Client: The target is the Tol-pal system-associated acyl-CoA thioesterase from Gammaproteobacteria.

Its sequence: MSNSDFNSTLDWPVRIYYEDTDAAGVVFYANYLRFMERGRTEWLRALGYEQDALRQVEGMLFTARRINLDYLSPARFNDLLMVRTHLTHLGGASLTFTQDVRRDADGILCCRGVTNVACVDAISLRPRRLPTTLATGLKCC

The starting minibinder: GKDGPRPSARLYQKKNGSVSVDMPVATAKEYAKLSIEQLKKRLSEAKSKEEAENLKAALIAASPDPKKLLKEFKNGIPQ

Predicted complex (target, then binder):
Amino acid sequence: MSNSDFNSTLDWPVRIYYEDTDAAGVVFYANYLRFMERGRTEWLRALGYEQDALRQVEGMLFTARRINLDYLSPARFNDLLMVRTHLTHLGGASLTFTQDVRRDADGILCCRGVTNVACVDAISLRPRRLPTTLATGLKCC
Amino acid sequence: GKDGPRPSARLYQKKNGSVSVDMPVATAKEYAKLSIEQLKKRLSEAKSKEEAENLKAALIAASPDPKKLLKEFKNGIPQ
Repeated sequence: MSNSDFNSTLDWPVRIYYEDTDAAGVVFYANYLRFMERGRTEWLRALGYEQDALRQVEGMLFTARRINLDYLSPARFNDLLMVRTHLTHLGGASLTFTQDVRRDADGILCCRGVTNVACVDAISLRPRRLPTTLATGLKCC
Repeated sequence: GKDGPRPSARLYQKKNGSVSVDMPVATAKEYAKLSIEQLKKRLSEAKSKEEAENLKAALIAASPDPKKLLKEFKNGIPQ
């Protein structure tokens, strides 16, 4: 985790249920995508940015375009995971998040994700620049 | 999403021994709907190198032992 780019981090708890696991009791990687998406949503919310308001007022959406996932240790039923989210790059029309998913009980890093998120027009879905107020607010965090 | 060319998934092992998967999010979500058995069947039937790499990435992500499975892919064991 790099604080040199941005200071704000958020830990978001996720309890693993059987619905999150395969027959071997191990979390499906797709569910890490869901947990990380919740982490990014709550990270923005904690900074005061509601995505439905961004859509309605600014006409923009975020869409995750590409992700790099590192699988380090499996997570299993009843693990409590902490999804730590921070911003590692702010572009004119994109954000890059780094997210670490750690098991709370032993501190083991289960998964790391680096996600490129594009800002798009809510109607055309074409890339667009971040609204100035949002870009300024994200730089200060 | 569905409107442009999609780069293939990339699988590699980092210096720390972890297995890394880089892929489009839309591809990851598509394969997340499939069981491991369904993914294996589709890999055996894959028609392109790109499709095969995407399916291997999804299988690695679902594996309790990604390092072993990556070795199996490199040795050609999962045909």

Consultant: Read every effect on binding here as a prediction, drawn from structures that are themselves computed rather than measured.

Client: Relative to the starting sequence, would K14Y be expected to raise or lower binding?

Consultant: Lower it, most likely. K14, on the binder's first strand, lies against target D70 and forms a salt bridge with it. Tyrosine only grazes D70 and has no positive charge to offer, which probably explains the loss. Binder Y12 also loses its hydrogen bond to target N68.

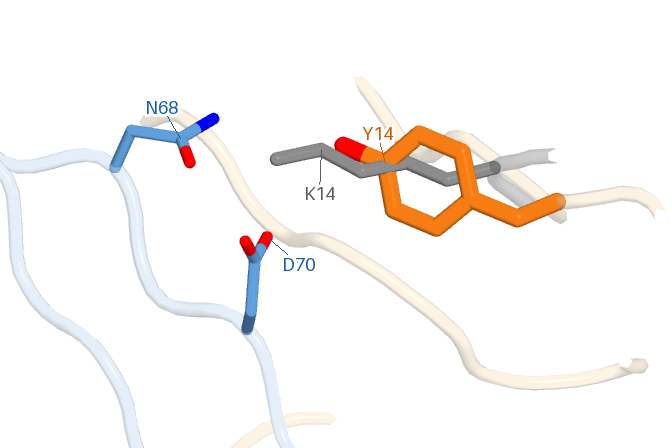
K14Y beside target N68 and D70, with the old side chain gray, the new one orange and target residues blue. Each close-up shows one of several predicted models, with close polar atoms joined by dashes; the discussion ignores those that don't recur across predictions.

Client: Is there any binding benefit from A61L?

Consultant: Yes, a large predicted benefit, and this mutant becomes the parent sequence. In the binder's third helix, A61 rests against target Y29 and Y71, whereas leucine meets Y29 and L69. The longer nonpolar side chain plausibly fills this hydrophobic patch better than a methyl group can.

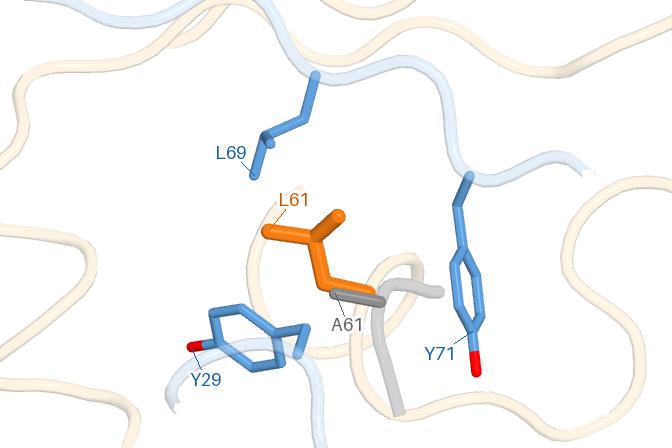
A61L among target Y29, L69 and Y71.

Client: Is the K14I mutant worse at binding than the parent sequence?

Consultant: Yes, it is predicted to be far worse. Isoleucine gives up the salt bridge to target D70 and finds no lasting contact in exchange. The hydrogen bonds from binder S8 to target R66 and binder Y12 to target N68 vanish too. Again, removing the charge seems costly.

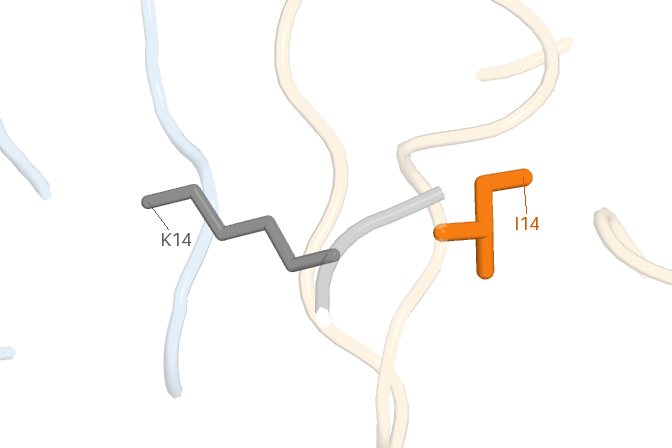
K14I, with the old binder laid onto the new pose and no target residue near enough to draw.

Client: Does A32V do anything to binding at all?

Consultant: Not really, it's predicted to be neutral, so alanine stays. A32, in the binder's first helix, sits against target F28 and Y29, while valine meets target A30 instead. Target Y29 loses a backbone hydrogen bond from binder A28 but gains one from binder V19, so the changes may offset each other.

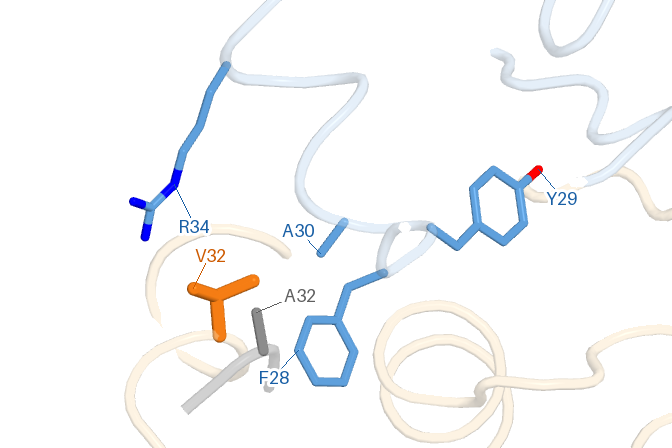
A32V near target F28, Y29, A30 and R34.

Client: Would M23D+A62V be expected to raise or lower binding?

Consultant: Lower it sharply, by the predictions. In the parent sequence, binder M23 pairs its backbone with target I67, and binder A62 brushes target F28 and Y29. The mutant cannot be placed reliably on the target. A charge beside the paired strands may be costly to bury, but neither substitution is tested alone.

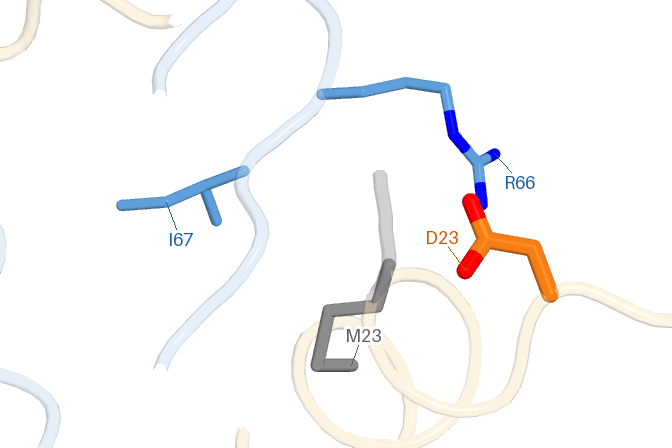
M23D near target R66 and I67, with the mutant laid onto the earlier design's pose.

Client: Any binding benefit from A58W?

Consultant: None. It's a major predicted liability. A58, in the binder's third helix, only skims target Y29. Tryptophan reaches target L69, but hydrogen bonds from binder Y12 and S20 to target N68 and D70 are lost. The bulky ring may nudge the binder's strands out of position.

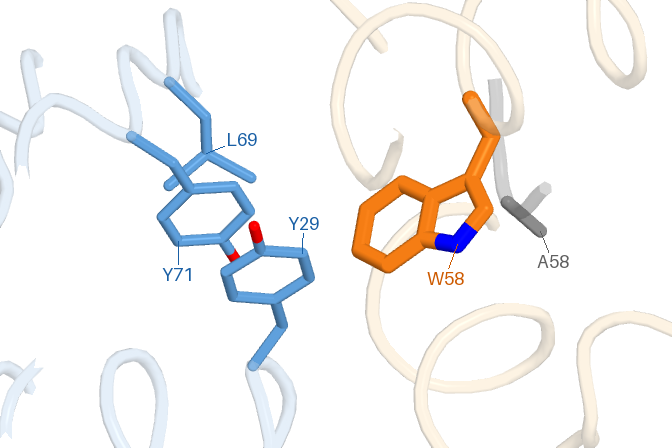
A58W among target Y29, L69 and Y71.

Client: Does the P66L mutant bind worse than the parent sequence?

Consultant: Yes, much worse in the predictions. P66, in the binder's fourth helix, lightly touches target Y71, and leucine holds no consistent contact. Binder Y12 also loses its bond to target N68. So faint a local contact hardly explains the drop, though proline's rigidity may help shape the binder.

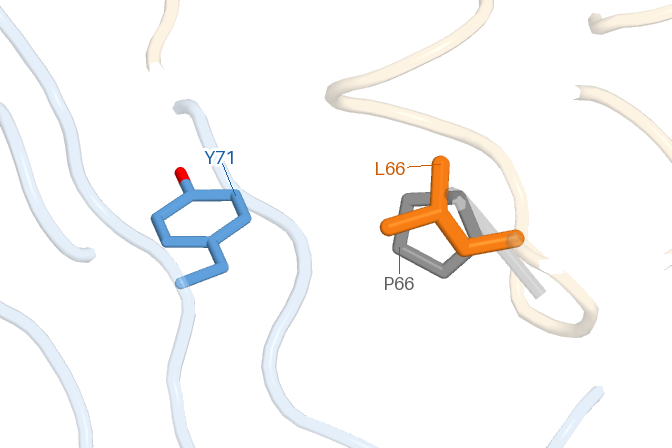
P66L beside target Y71.

Client: Does A28E+L61A do anything to binding?

Consultant: Yes, it greatly weakens predicted binding. In the parent sequence, binder A28 makes a backbone hydrogen bond to target Y29, and binder L61 nestles against target Y29 and L69. The mutant has no dependable bound arrangement to compare. It undoes the helpful leucine while adding a charge near nonpolar residues, so glutamate's own share is unknown.

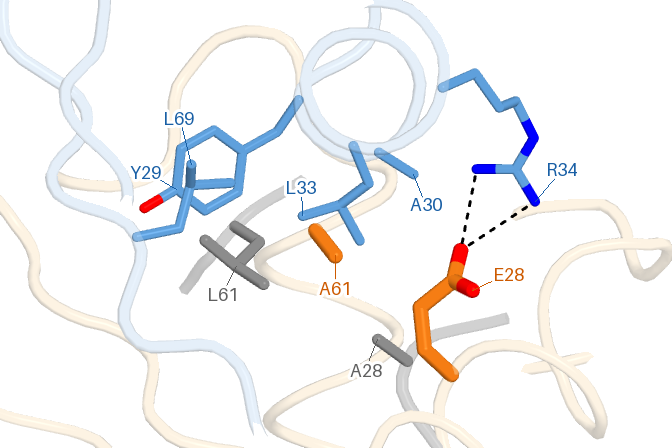
A28E+L61A near target Y29, A30, L33, R34 and L69.

Client: Relative to the parent sequence, should P7G raise or lower binding?

Consultant: Raise it, according to the predictions, so G7 joins L61 in the parent sequence. Proline and glycine both just graze target R66 from a binder loop, while binder D22 gains contact with target N68. A more flexible loop might help, but the contacts don't settle the reason.

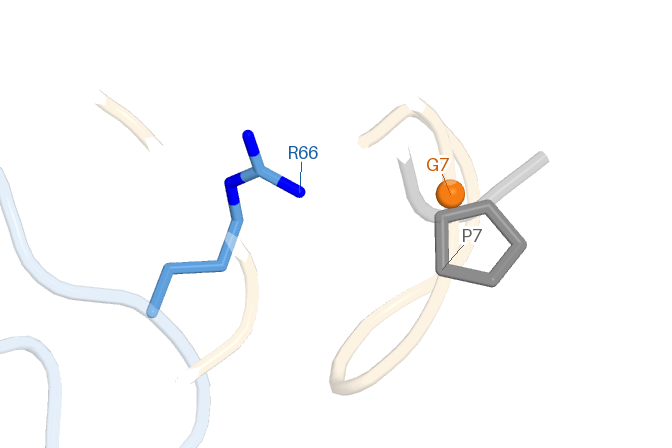
P7G beside target R66.

Client: Is there any benefit from S18E+L61M?

Consultant: None. The pair is a predicted liability. On the binder's second strand, E18 leans on target L72, which serine hardly reaches, and binder M61 keeps leucine's partners, target Y29 and L69. The contacts show no clear cause. Glutamate may be unwelcome near target D70, or the more flexible methionine may fit less snugly.

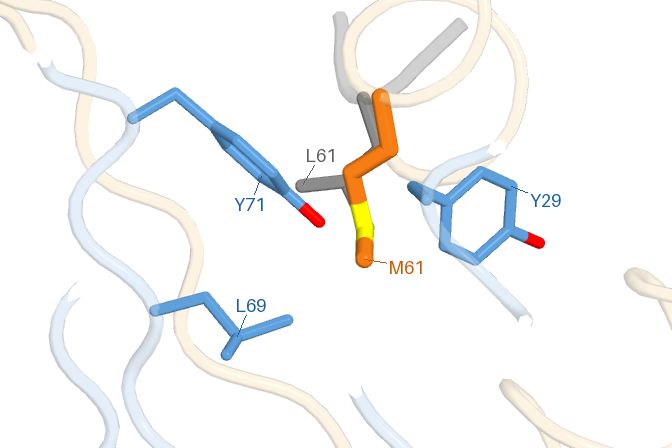
L61M among target Y29, L69 and Y71.

Client: Is S8A+A28M worse at binding than the parent sequence?

Consultant: No, it is predicted to be about equivalent, and isn't kept. Binder position 8 retains its hydrogen bond to target R66, which uses the backbone and so needs no serine. Binder M28 trades a backbone hydrogen bond to target Y29 for packing against target Y29, L33, I67 and L69. Binder L61 loses touch with L69, so the two side chains may compete for one patch.

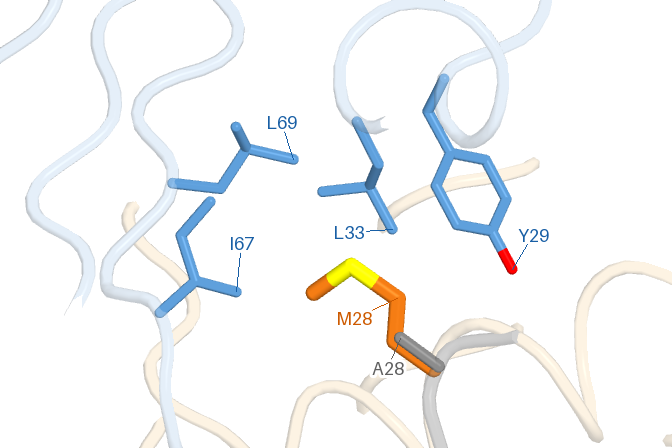
A28M among target Y29, L33, I67 and L69.

Client: Does K29R affect binding at all?

Consultant: Not really, it's modelled as neutral, and lysine stays. From the binder's first helix, K29 barely reaches target L33 and E37. Arginine forms a salt bridge with E37 but also approaches the positive target R40, so attraction and repulsion may cancel.

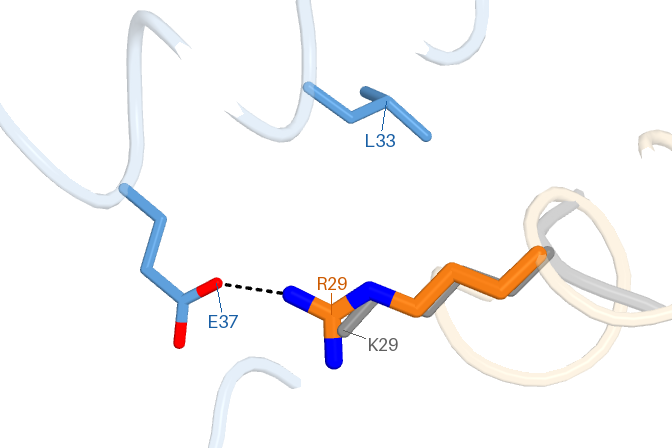
K29R near target L33 and E37.

Client: Would you expect P5A to raise or lower binding?

Consultant: Neither; predicted binding is essentially unchanged, and the parent sequence stands. P5, in a binder loop, rests on target R65, while alanine makes no stable contact. That interaction seems to contribute little.

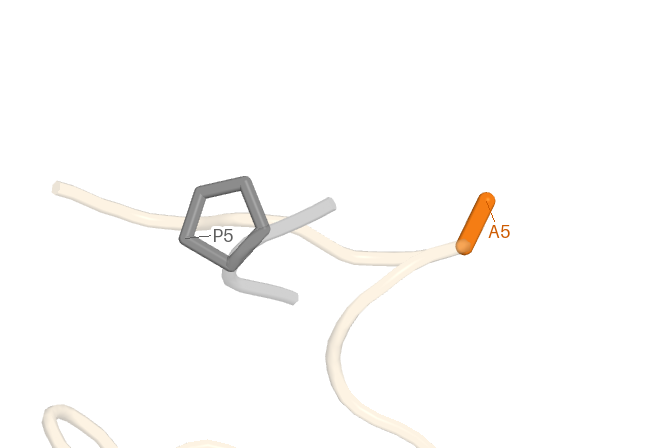
P5A, with the old binder laid onto the new pose and no target residue close enough to show.

Client: Any binding benefit from Y12W+M23E?

Consultant: None. It's a severe predicted liability. In the parent sequence, binder Y12 lightly touches target N68 and binder M23 pairs with the backbone of target I67. The mutant yields no trustworthy complex. As with M23D+A62V, an acid at position 23 is a suspect, but the accompanying substitution could also be responsible.

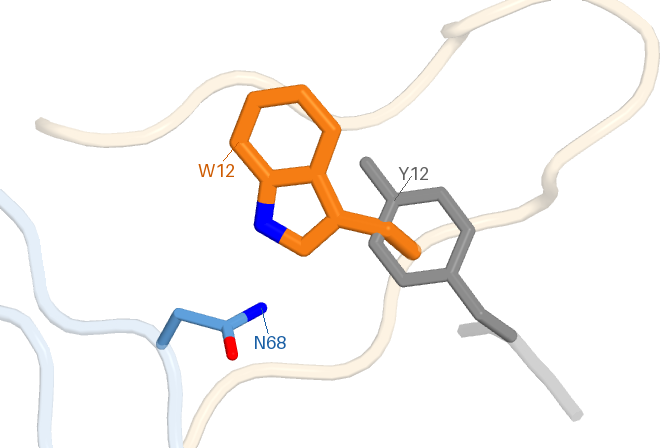
Y12W beside target N68, with the mutant laid onto the earlier design's pose.

Client: Is the K14R+S18V mutant worse at binding than the parent sequence?

Consultant: No, it is predicted to be better, and both substitutions are carried forward. Binder R14 keeps lysine's packing and salt bridge with target D70 and adds a hydrogen bond to target N68. Binder V18 lies against target D70 and L72, where serine only brushes L72. Arginine offers more hydrogen bond donors and valine suits a strand, so either or both may help.

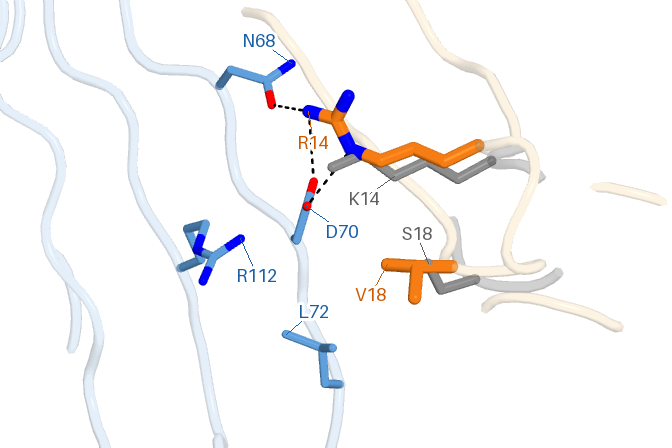
K14R+S18V near target N68, D70, L72 and R112.

Client: Does A32T do anything to binding?

Consultant: Yes, it weakens predicted binding. Binder A32 contacts target F28 and Y29, with a backbone hydrogen bond to Y29, whereas threonine shifts to target A30. Binder A28 loses its bond to Y29 and binder L61 leaves target L69, although other contacts form. The neutral A32V shows similar losses, so threonine's polar hydroxyl may be the extra cost.

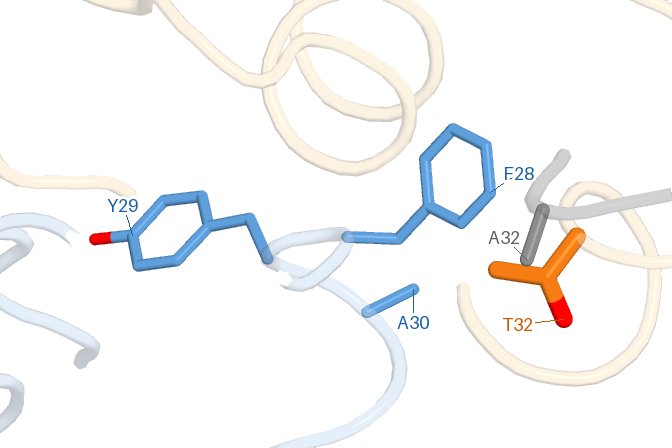
A32T near target F28, Y29 and A30.

Client: Which design comes out best overall?

Consultant: The one carrying P7G+K14R+S18V+A61L. It is predicted to bind far better than the start, with a confidently modelled interface.

Its sequence: GKDGPRGSARLYQRKNGVVSVDMPVATAKEYAKLSIEQLKKRLSEAKSKEEAENLKAALILASPDPKKLLKEFKNGIPQ

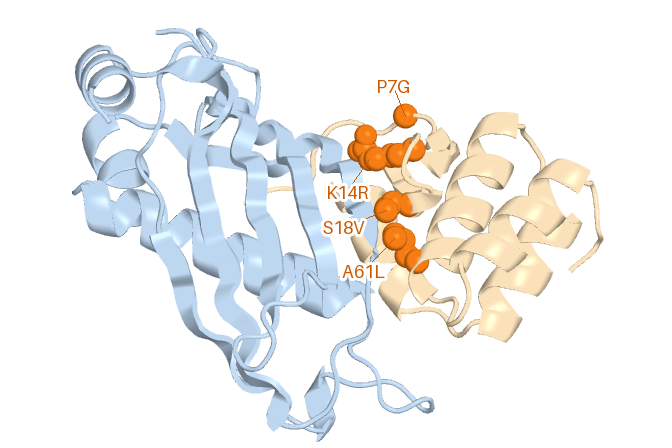
The whole final complex, with the target pale blue, the binder pale orange and side chains that differ from the start as orange spheres.

Client: What does this target want from a binder?

Consultant: The predictions favor a binder that pairs with the target's strand, with the backbones of binder V21, M23 and V25 bonding to target L69, I67 and R65. Polar side chains line that pairing: binder D22 forms a salt bridge with target R66, and binder Y12 and S20 hydrogen-bond to target N68. They favor a positive residue at binder position 14 facing target D70, best as arginine together with valine at 18. They also favor leucine at binder 61 against target Y29 and L69, and glycine at binder 7.

On the binder, they argue against uncharged hydrophobic residues at 14, tryptophan at 58, threonine at 32 and leucine in place of P66. Acids at 23 and 28 look risky too, though they appear only in double mutants. Extra contacts alone, like those of binder M28 or R29, need not improve predicted binding.